Target, the DUF1832 domain-containing protein from Bacillaceae: MAGMKLSKNGFEILQRVMAELEMERPDVLRLAFAKGLTESELIQEREKEEMANIDIPVSVIAKGDDIVLIKHLLIDKVQTQINDEALDKLIISCIEQGLEIMNEELNQLTGADSYFFYLLEKHGIA
Starting binder, a three-helix minibinder: MSEELTKDERRRRFYRSLSKRGKREFFKIIAFVIFSEYIVKNASKMSEEGKERALRLALFFLR

Predicted complex (target, then binder):
């Protein structure tokens, strides 16, 4: 899989989250993927958008056979047959949706120490 | 006996006590917790093989 491109809006959110949480880009992208997968009812191919001028390595999400696991999970979530190219776009869409959710959550909170524990309470099983 | 802190005060003290590296490790744990919620909520729709694959992927978030 080649590098991923985010929309300009998604990239702006990524940079905000990195700055506010003092986290590196790979860590934020993995969290965004987890958020998008878990909290979105539907992951859709995004409409044509202005794209940021940056490629993000796929290895941020998964390498080799782990990418196959991600694609399998996305097929299960969308419950339709889609080709490999469309699956690649859905990985990006999942991240974009996760970033949008995180952005909204951060708008309602007072900083990184609040956000980490907010996430633990929201998503914790116990 | 120790002085009782509120839950929010203990949480903020813990987070602020972490080094930059520690905060990154904490964030990985949070990502793992979020993805684990997805697995638990969707387990009834997964085959045994599918559940094994999902658990292997969950461990990736901790690396």
């Amino acid at each position: 899989m080649a590098g991923m491109k985010l929309s300009k809006n998604g990239f702006e959110i990524l940079q905000r989250v990195m700055a506010e949480l003092e986290m590196e880009r790979p860590d934020v992208l993995r969290l965004a993927f987890a958020k998008g997968l878990t909290e979105s009812e539907l992951i859709q191919e995004r409409e044509k958008e202005e794209m940021a001028n940056i490629d993000i390595p796929v290895s941020v999400i998964a390498k080799g056979d782990d990418i196959v696991l991600i694609k399998h999970l996305l097929i299960d979530k969308v419950q339709t047959q889609i080709n490999d190219e469309a699956l690649d776009k859905l990985i990006i869409s999942c991240i974009e949706q996760g970033l949008e959710i995180m952005n909204e959550e951060l708008n309602q909170l007072t900083g990184a120490d609040s956000y980490f524990f907010y996430l633990l309470e929201k998503h914790g099983i116990a | 006996m120790s002085e009782e802190l509120t839950k929010d005060e203990r949480r903020r003290r813990f987070y602020r006590s972490l080094s930059k590296r520690g905060k990154r490790e904490f964030f990985k744990i949070i990502a793992f917790v979020i993805f684990s919620e997805y697995i638990v909520k969707n387990a009834s729709k997964m085959s045994e093989e599918g559940k094994e694959r999902a658990l292997r992927l969950a461990l990736f978030f901790l690396r």

All structures and outcomes below are computed, not measured: a structure prediction model's view of the interface stands in for any lab test of binding.

## Step 1: I30V

Introduced into the starting binder, I30V is predicted to be an improvement for binding. Position 30 sits in the middle of helix 2, where I30 rests against the target's F116, L119 and L120. V30 touches the same three residues, so the greasy contact survives with a slightly smaller side chain. A likely reason for the gain is that the shorter chain fits this spot more comfortably. V30 is carried forward, and this design becomes the running best, the one each later step is built on and compared with.

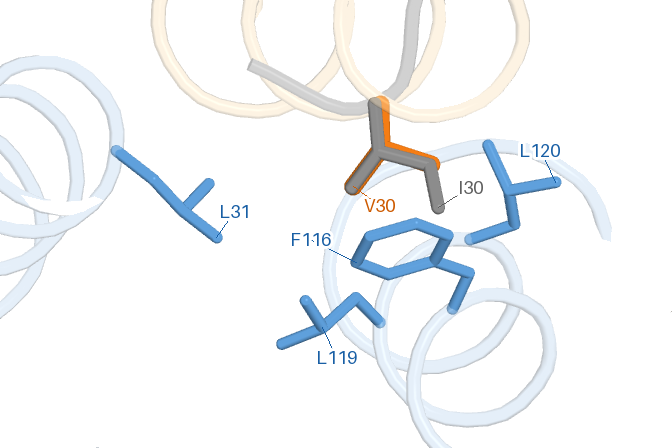
Close-up of I30V beside the target's F116, L119 and L120, with the old side chain in gray, the new one in orange and the target's residues in blue. In every panel, a dashed line is a polar contact in that particular model; the text goes by what most predictions agree on, which may be fewer bonds.

## Step 2: E37D

Following E37D, this binder is predicted to bind the target about as strongly as before. E37 is on the later part of helix 2, where it lies against the target's T38 and H123 and hydrogen-bonds to H123. D37 keeps all of this. The two side chains carry the same negative charge and differ only by one carbon in length, which probably explains why so little changes. The running best stays as it was, with E37.

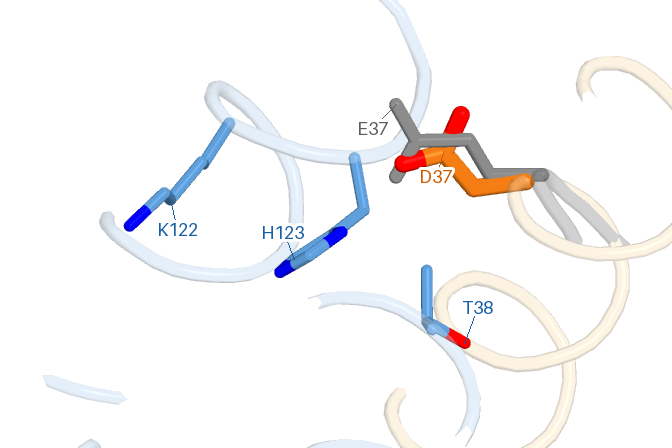
Close-up of E37D near the target's T38, K122 and H123.

## Step 3: R24E, F27M and Y38R

The predicted affinity conferred by R24E, F27M and Y38R together trails that of the running best by a wide margin. All three positions are on helix 2. Before the edits, R24 forms a salt bridge with the target's D27, F27 nestles among M23, D27, L31 and F116, and Y38 covers L37, T38 and L73. Afterwards the model no longer places the binder with any confidence, so there are no new contacts to read. One plausible contributor is charge: E24 would put a negative group where a positive one had paired with the target's D27. The step can't say how the loss divides among the three edits, and none is kept.

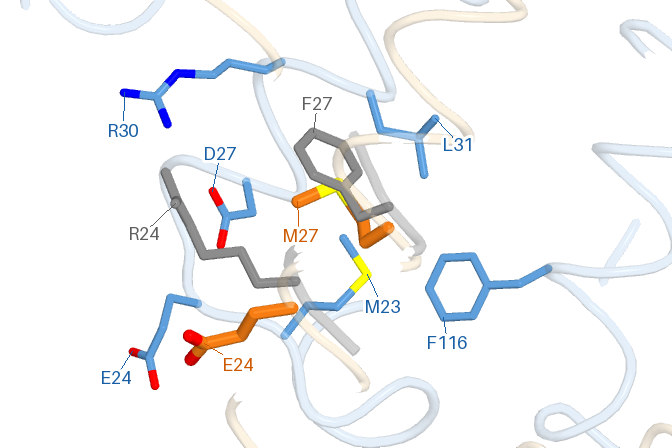
Close-up of R24E and F27M around the target's M23, D27, L31 and F116.

## Step 4: F35M and L57F

Under F35M and L57F, predicted affinity for the target goes up. Position 35 is on helix 2 and position 57 on helix 3. F35 lies against the target's L37 and L73; M35 keeps L37, gives up L73 and reaches A34. L57 touches L69, I70 and L73; F57 holds all three and adds F33. The broader aromatic ring at 57 probably covers more of this greasy patch, although the edits arrive together and neither can be given the credit alone. A few contacts elsewhere fade, including a backbone hydrogen bond from I34 to the target's T38. Both M35 and F57 are carried forward into the new running best.

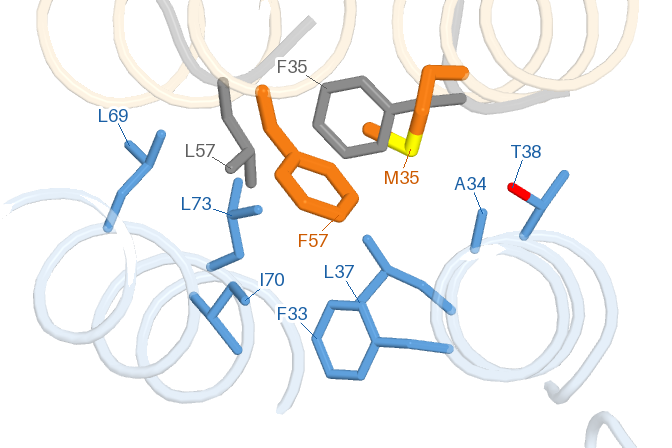
Close-up of F35M and L57F near the target's F33, A34, L37, L69, I70 and L73.

## Step 5: V30F and M35R

In this binder, V30F and M35R together are predicted to reduce binding sharply. In the running best, V30 sits against the target's F116, L119 and L120, and M35 against A34 and L37, all on the helix 2 face. With both edits in place the model finds no trustworthy position for the binder, so the new side chains have no contacts to report. The likely trouble is a mismatch of size and polarity, with a bulky ring replacing a small side chain at 30 and a charge replacing a greasy one at 35. Which matters more is not resolved. The running best keeps V30 and M35.

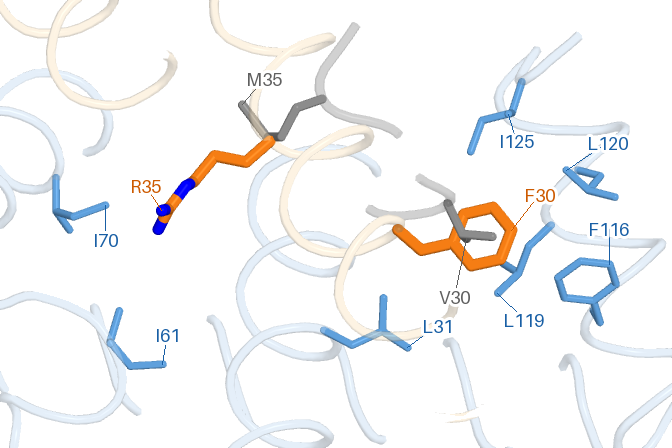
Close-up of V30F and M35R with the target's L31, F116, L119 and L120 among the residues drawn.

## Step 6: R11H

Introduced into this binder, R11H is predicted to be a neutral change for binding. R11, on helix 1, lies over the target's F117 and forms a salt bridge with E121. H11 keeps the contact with F117 but loses E121. The salt bridge therefore seems to add little here, perhaps because the aromatic histidine still suits F117. The running best keeps R11.

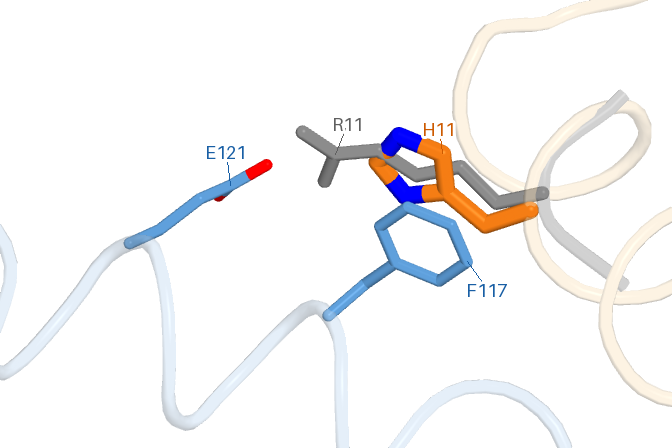
Close-up of R11H beside the target's F117 and E121.

## Step 7: I34E and E37L

Following I34E and E37L, this binder is predicted to bind the target much more weakly. Both positions are on helix 2. I34 rests on the target's A34, K35, T38 and H123, while E37 touches H123 and hydrogen-bonds to it. E34 gains a salt bridge with K35 and a hydrogen bond to H123, but it loses the contacts with A34 and T38 and comes close to the like-charged E39. L37 still touches H123, without the hydrogen bond. A probable reason is that the greasy and the polar side chain are each replaced by their opposite, though the step doesn't separate the two. The running best keeps I34 and E37.

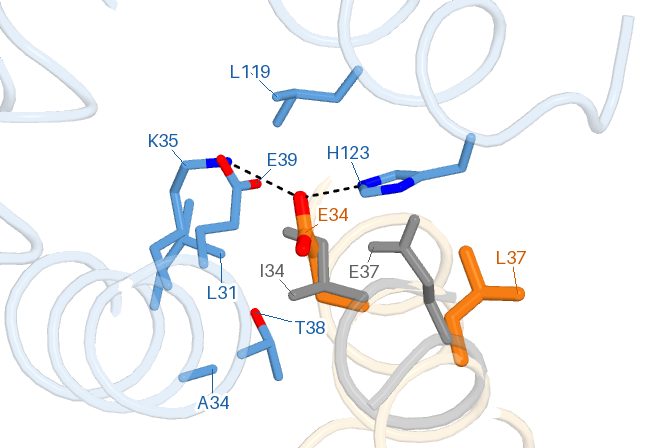
Close-up of I34E and E37L near the target's A34, K35, T38, E39 and H123.

## Step 8: F26Y

The predicted affinity conferred by F26Y trails that of the running best. F26, near the start of helix 2, sits among the target's F116, F117 and L120. Y26 holds all three contacts, and its side chain gains a hydrogen bond to the backbone of F117. The extra bond evidently doesn't pay for itself in the prediction, perhaps because the added hydroxyl is a polar group in greasy surroundings. The running best keeps F26.

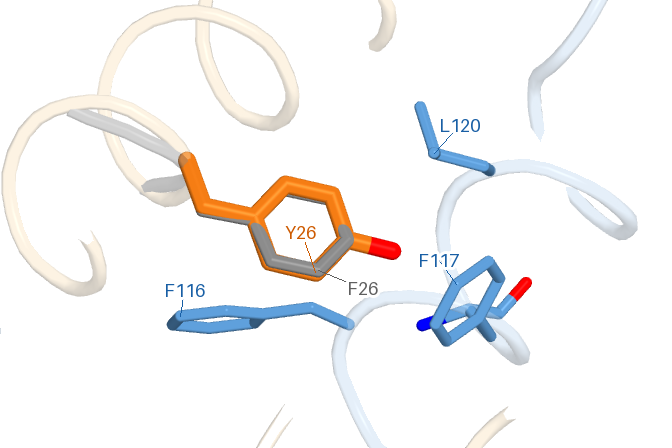
Close-up of F26Y among the target's F116, F117 and L120.

## Step 9: F27L and V30I

Under F27L and V30I, predicted affinity for the target goes down. F27 touches the target's M23, D27, L31 and F116, and L27 touches the same four. V30 and I30 likewise share F116, L119 and L120. The contact lists at these positions therefore don't explain the result, and two hydrogen bonds to the target's T38 even appear elsewhere. One possible reason is the loss of the aromatic ring at 27, but V30I also undoes the edit from step 1, so the cause stays open. The running best keeps F27 and V30.

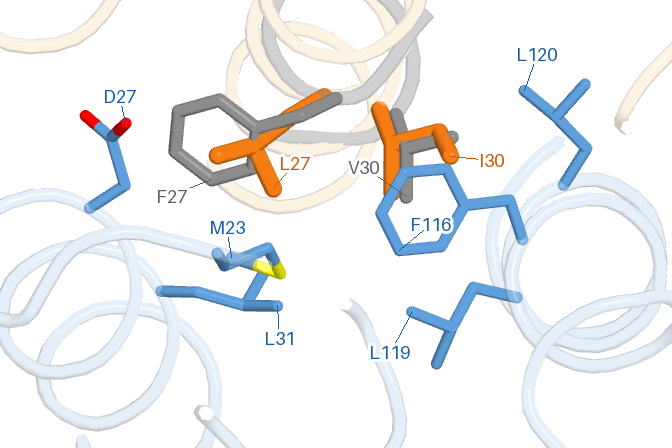
Close-up of F27L and V30I around the target's M23, D27, L31, F116, L119 and L120.

## Step 10: R11Y

In this binder, R11Y is predicted to reduce binding. R11 on helix 1 covers the target's F117 and pairs with E121 through a salt bridge. Y11 still lies against F117 and swaps the salt bridge for a hydrogen bond to E121. On paper that is more than H11 retained in step 6, so the contacts don't explain why tyrosine does worse. The running best keeps R11.

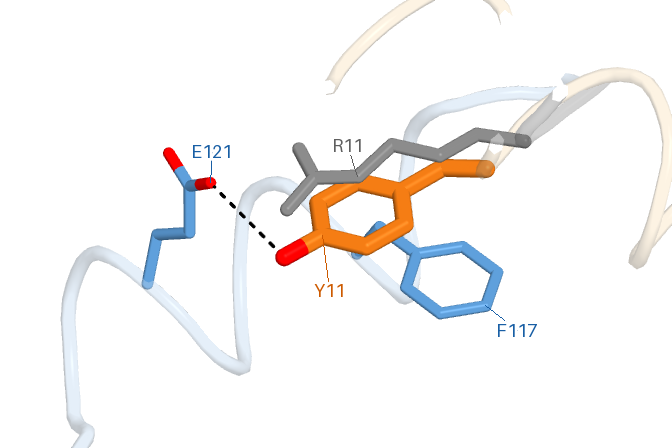
Close-up of R11Y beside the target's F117 and E121.

## Step 11: R11Y, A31T and K45E

Introduced together into this binder, R11Y, A31T and K45E are predicted to be a setback for binding. This time Y11 touches F117 only, with no bond to E121. On helix 2, A31 grazes the target's L31, and T31 grazes R30, L31 and A34. At the far end of that helix, K45 has a light contact with Q79 that E45 loses. Elsewhere, Y15 loses a hydrogen bond to the backbone of L21, and K20 loses its salt bridge with E24. R11Y is already predicted to be unfavorable alone, so it may account for much of this; the other two can't be judged separately. None of the three is kept.

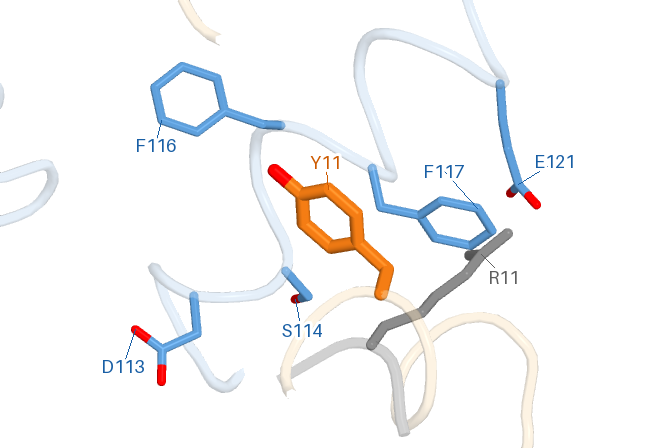
Close-up of R11Y with the target's D113, F116, F117 and E121 among the residues drawn.

## Step 12: R11L and R24K

Following R11L and R24K, this binder is predicted to bind the target far more weakly. L11 keeps F117 but has no way to pair with E121. R24 holds a salt bridge with the target's D27; K24 only skims E24 and D27. The rest of helix 1 rearranges too: K7 loses its salt bridge with E121 and F14 leaves F117, while R12 and Y15 move onto F117. Losing the charge pairing at D27 is a reasonable suspect, but the two edits aren't separated. The running best keeps R11 and R24.

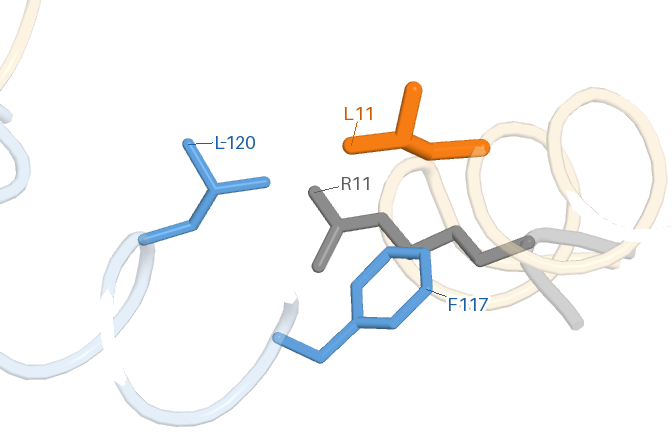
Close-up of R11L near the target's F117 and L120, with the old binder laid onto the new pose.

## Step 13: R11H, E37D and V40R

The predicted affinity conferred by R11H, E37D and V40R together exceeds that of the running best. H11 again keeps F117 and gives up E121, and D37 again touches T38 and H123 and hydrogen-bonds to H123. At position 40, late in helix 2, V40 leans on the target's I125, whereas the side chain of R40 hydrogen-bonds to the backbone of H123. D8 on helix 1 also gains a hydrogen bond to S114. Since R11H and E37D were each about neutral alone, V40R is the likelier source of the gain, perhaps through its new polar contact, but it is never tried by itself. All three edits are carried forward into the new running best.

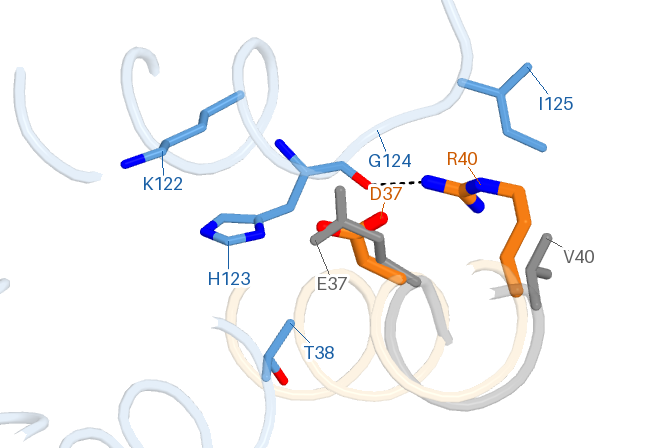
Close-up of E37D and V40R near the target's T38, H123 and I125.

## Step 14: F27Q and I34V

Under F27Q and I34V, predicted affinity for the target falls a long way. Q27 stays near M23 and F116 and its side chain hydrogen-bonds to the backbone of E22, but it loses D27 and L31. V34 keeps every contact of I34, including the backbone hydrogen bond to T38, and adds L31. Salt bridges from K20 to E24 and from K23 to E22 disappear. The likelier problem is the polar glutamine in place of a greasy ring, though the pair is tested together. The running best keeps F27 and I34.

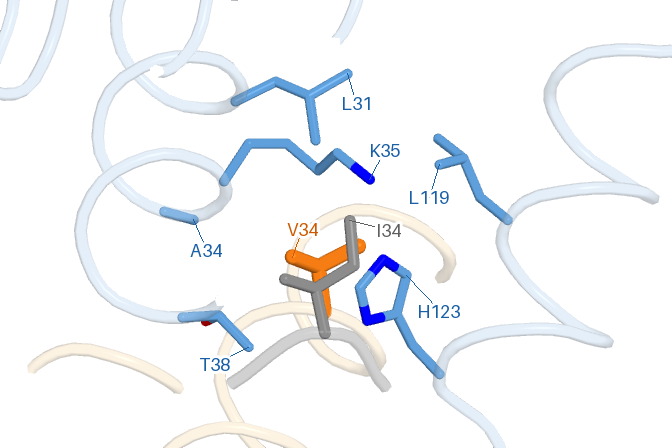
Close-up of I34V near the target's L31, A34, K35, T38 and H123.

## Step 15: F27Q

In this binder, F27Q is predicted to reduce binding. Without the change at 34, Q27 touches only M23 and F116, again losing D27 and L31, and K20 again loses its salt bridge with E24. A polar side chain probably makes a poor substitute for phenylalanine against these greasy neighbors. The drop is smaller than in step 14, which hints that I34V adds a cost of its own. The running best keeps F27.

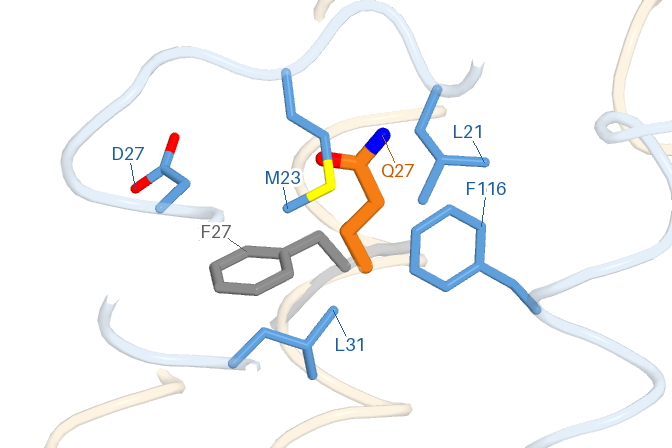
Close-up of F27Q around the target's M23, D27, L31 and F116.

## Step 16: K28R and I34V

Introduced into this binder, K28R and I34V are predicted to be a setback for binding. Neither K28 nor R28 has a steady contact with the target. V34 keeps the contacts of I34 with A34, K35 and H123, along with the backbone hydrogen bond to T38. The contact list therefore doesn't show the cause. I34V is the likelier one, perhaps because valine offers less greasy surface than isoleucine. The running best keeps K28 and I34.

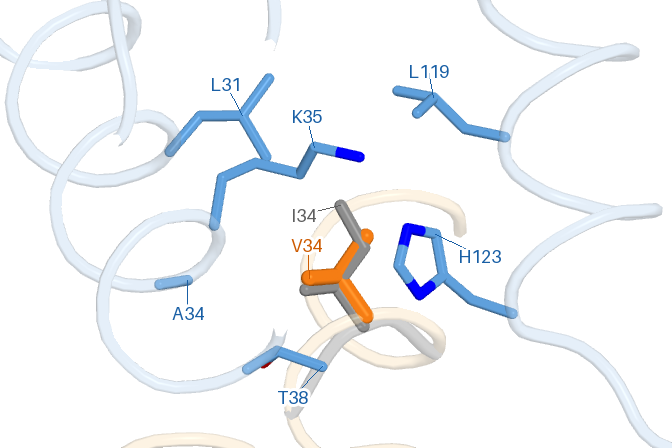
Close-up of I34V near the target's A34, K35, T38 and H123.

## Step 17: Y15L

Following Y15L, this binder is predicted to bind the target much more weakly. Y15, on helix 1, lies against the target's D113 and F116, and its side chain hydrogen-bonds to the backbone of L21. L15 keeps D113, trades F116 for F117 and can't make that hydrogen bond. Nearby, D8 loses its bond to S114, and R16 loses some contact with D113. The missing hydroxyl and ring are a probable reason for the drop. The running best keeps Y15.

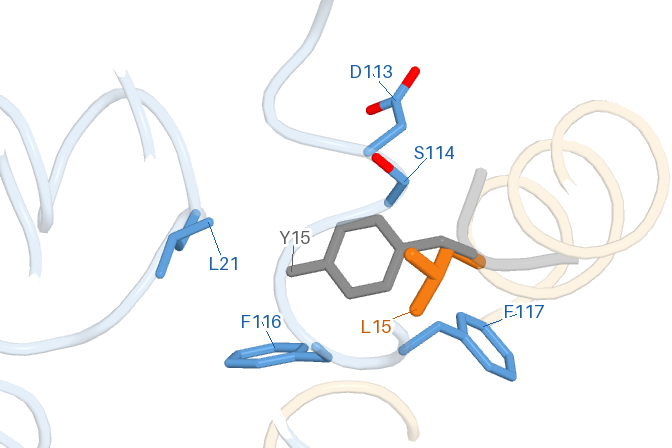
Close-up of Y15L near the target's L21, D113, F116 and F117.

## The final design

The best design overall is the one from step 13, carrying R11H, I30V, F35M, E37D, V40R and L57F. It is predicted to bind far better than the starting binder.

Final binder: MSEELTKDERHRRFYRSLSKRGKREFFKIVAFVIMSDYIRKNASKMSEEGKERALRFALFFLR

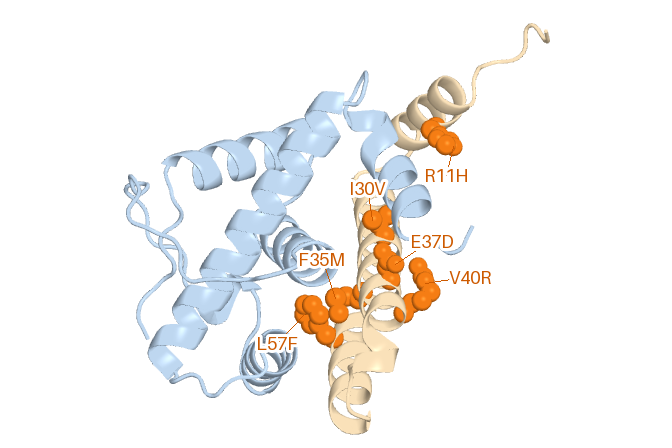
The whole final complex, with the target in pale blue, the binder in pale orange and the side chains that differ from the start shown as orange spheres.

## What this target wants from a binder

The predictions favor a greasy face on helix 2, set against the target's F116, L119 and L120. Phenylalanine suits position 26 better than tyrosine. Phenylalanine also suits 27, where glutamine is unfavorable alone, and leucine and methionine appear only in losing combinations. Position 30 favors valine over isoleucine; phenylalanine there fails, but alongside M35R. Position 34 appears to want isoleucine, with valine and glutamate both in weaker combinations.

Around the target's F33, A34, L37, L69, I70 and L73, the favored pair is M35 with F57, tested only together. A charge at 35 is best avoided, with the same doubt about its partner.

At the edges, polar groups help when they have a partner. Y15 should stay, since it offers both a ring and a hydrogen bond. R24 pairs with the target's D27, and both combinations that replace it do badly. Position 37 accepts either acid beside H123, and R40 is promising but unproven alone. Position 11 tolerates arginine or histidine over F117, while tyrosine is unfavorable and leucine is suspect.

The broader lesson is that a new hydrogen bond, as with F26Y, doesn't guarantee a better prediction, and unchanged contacts don't guarantee an equal one.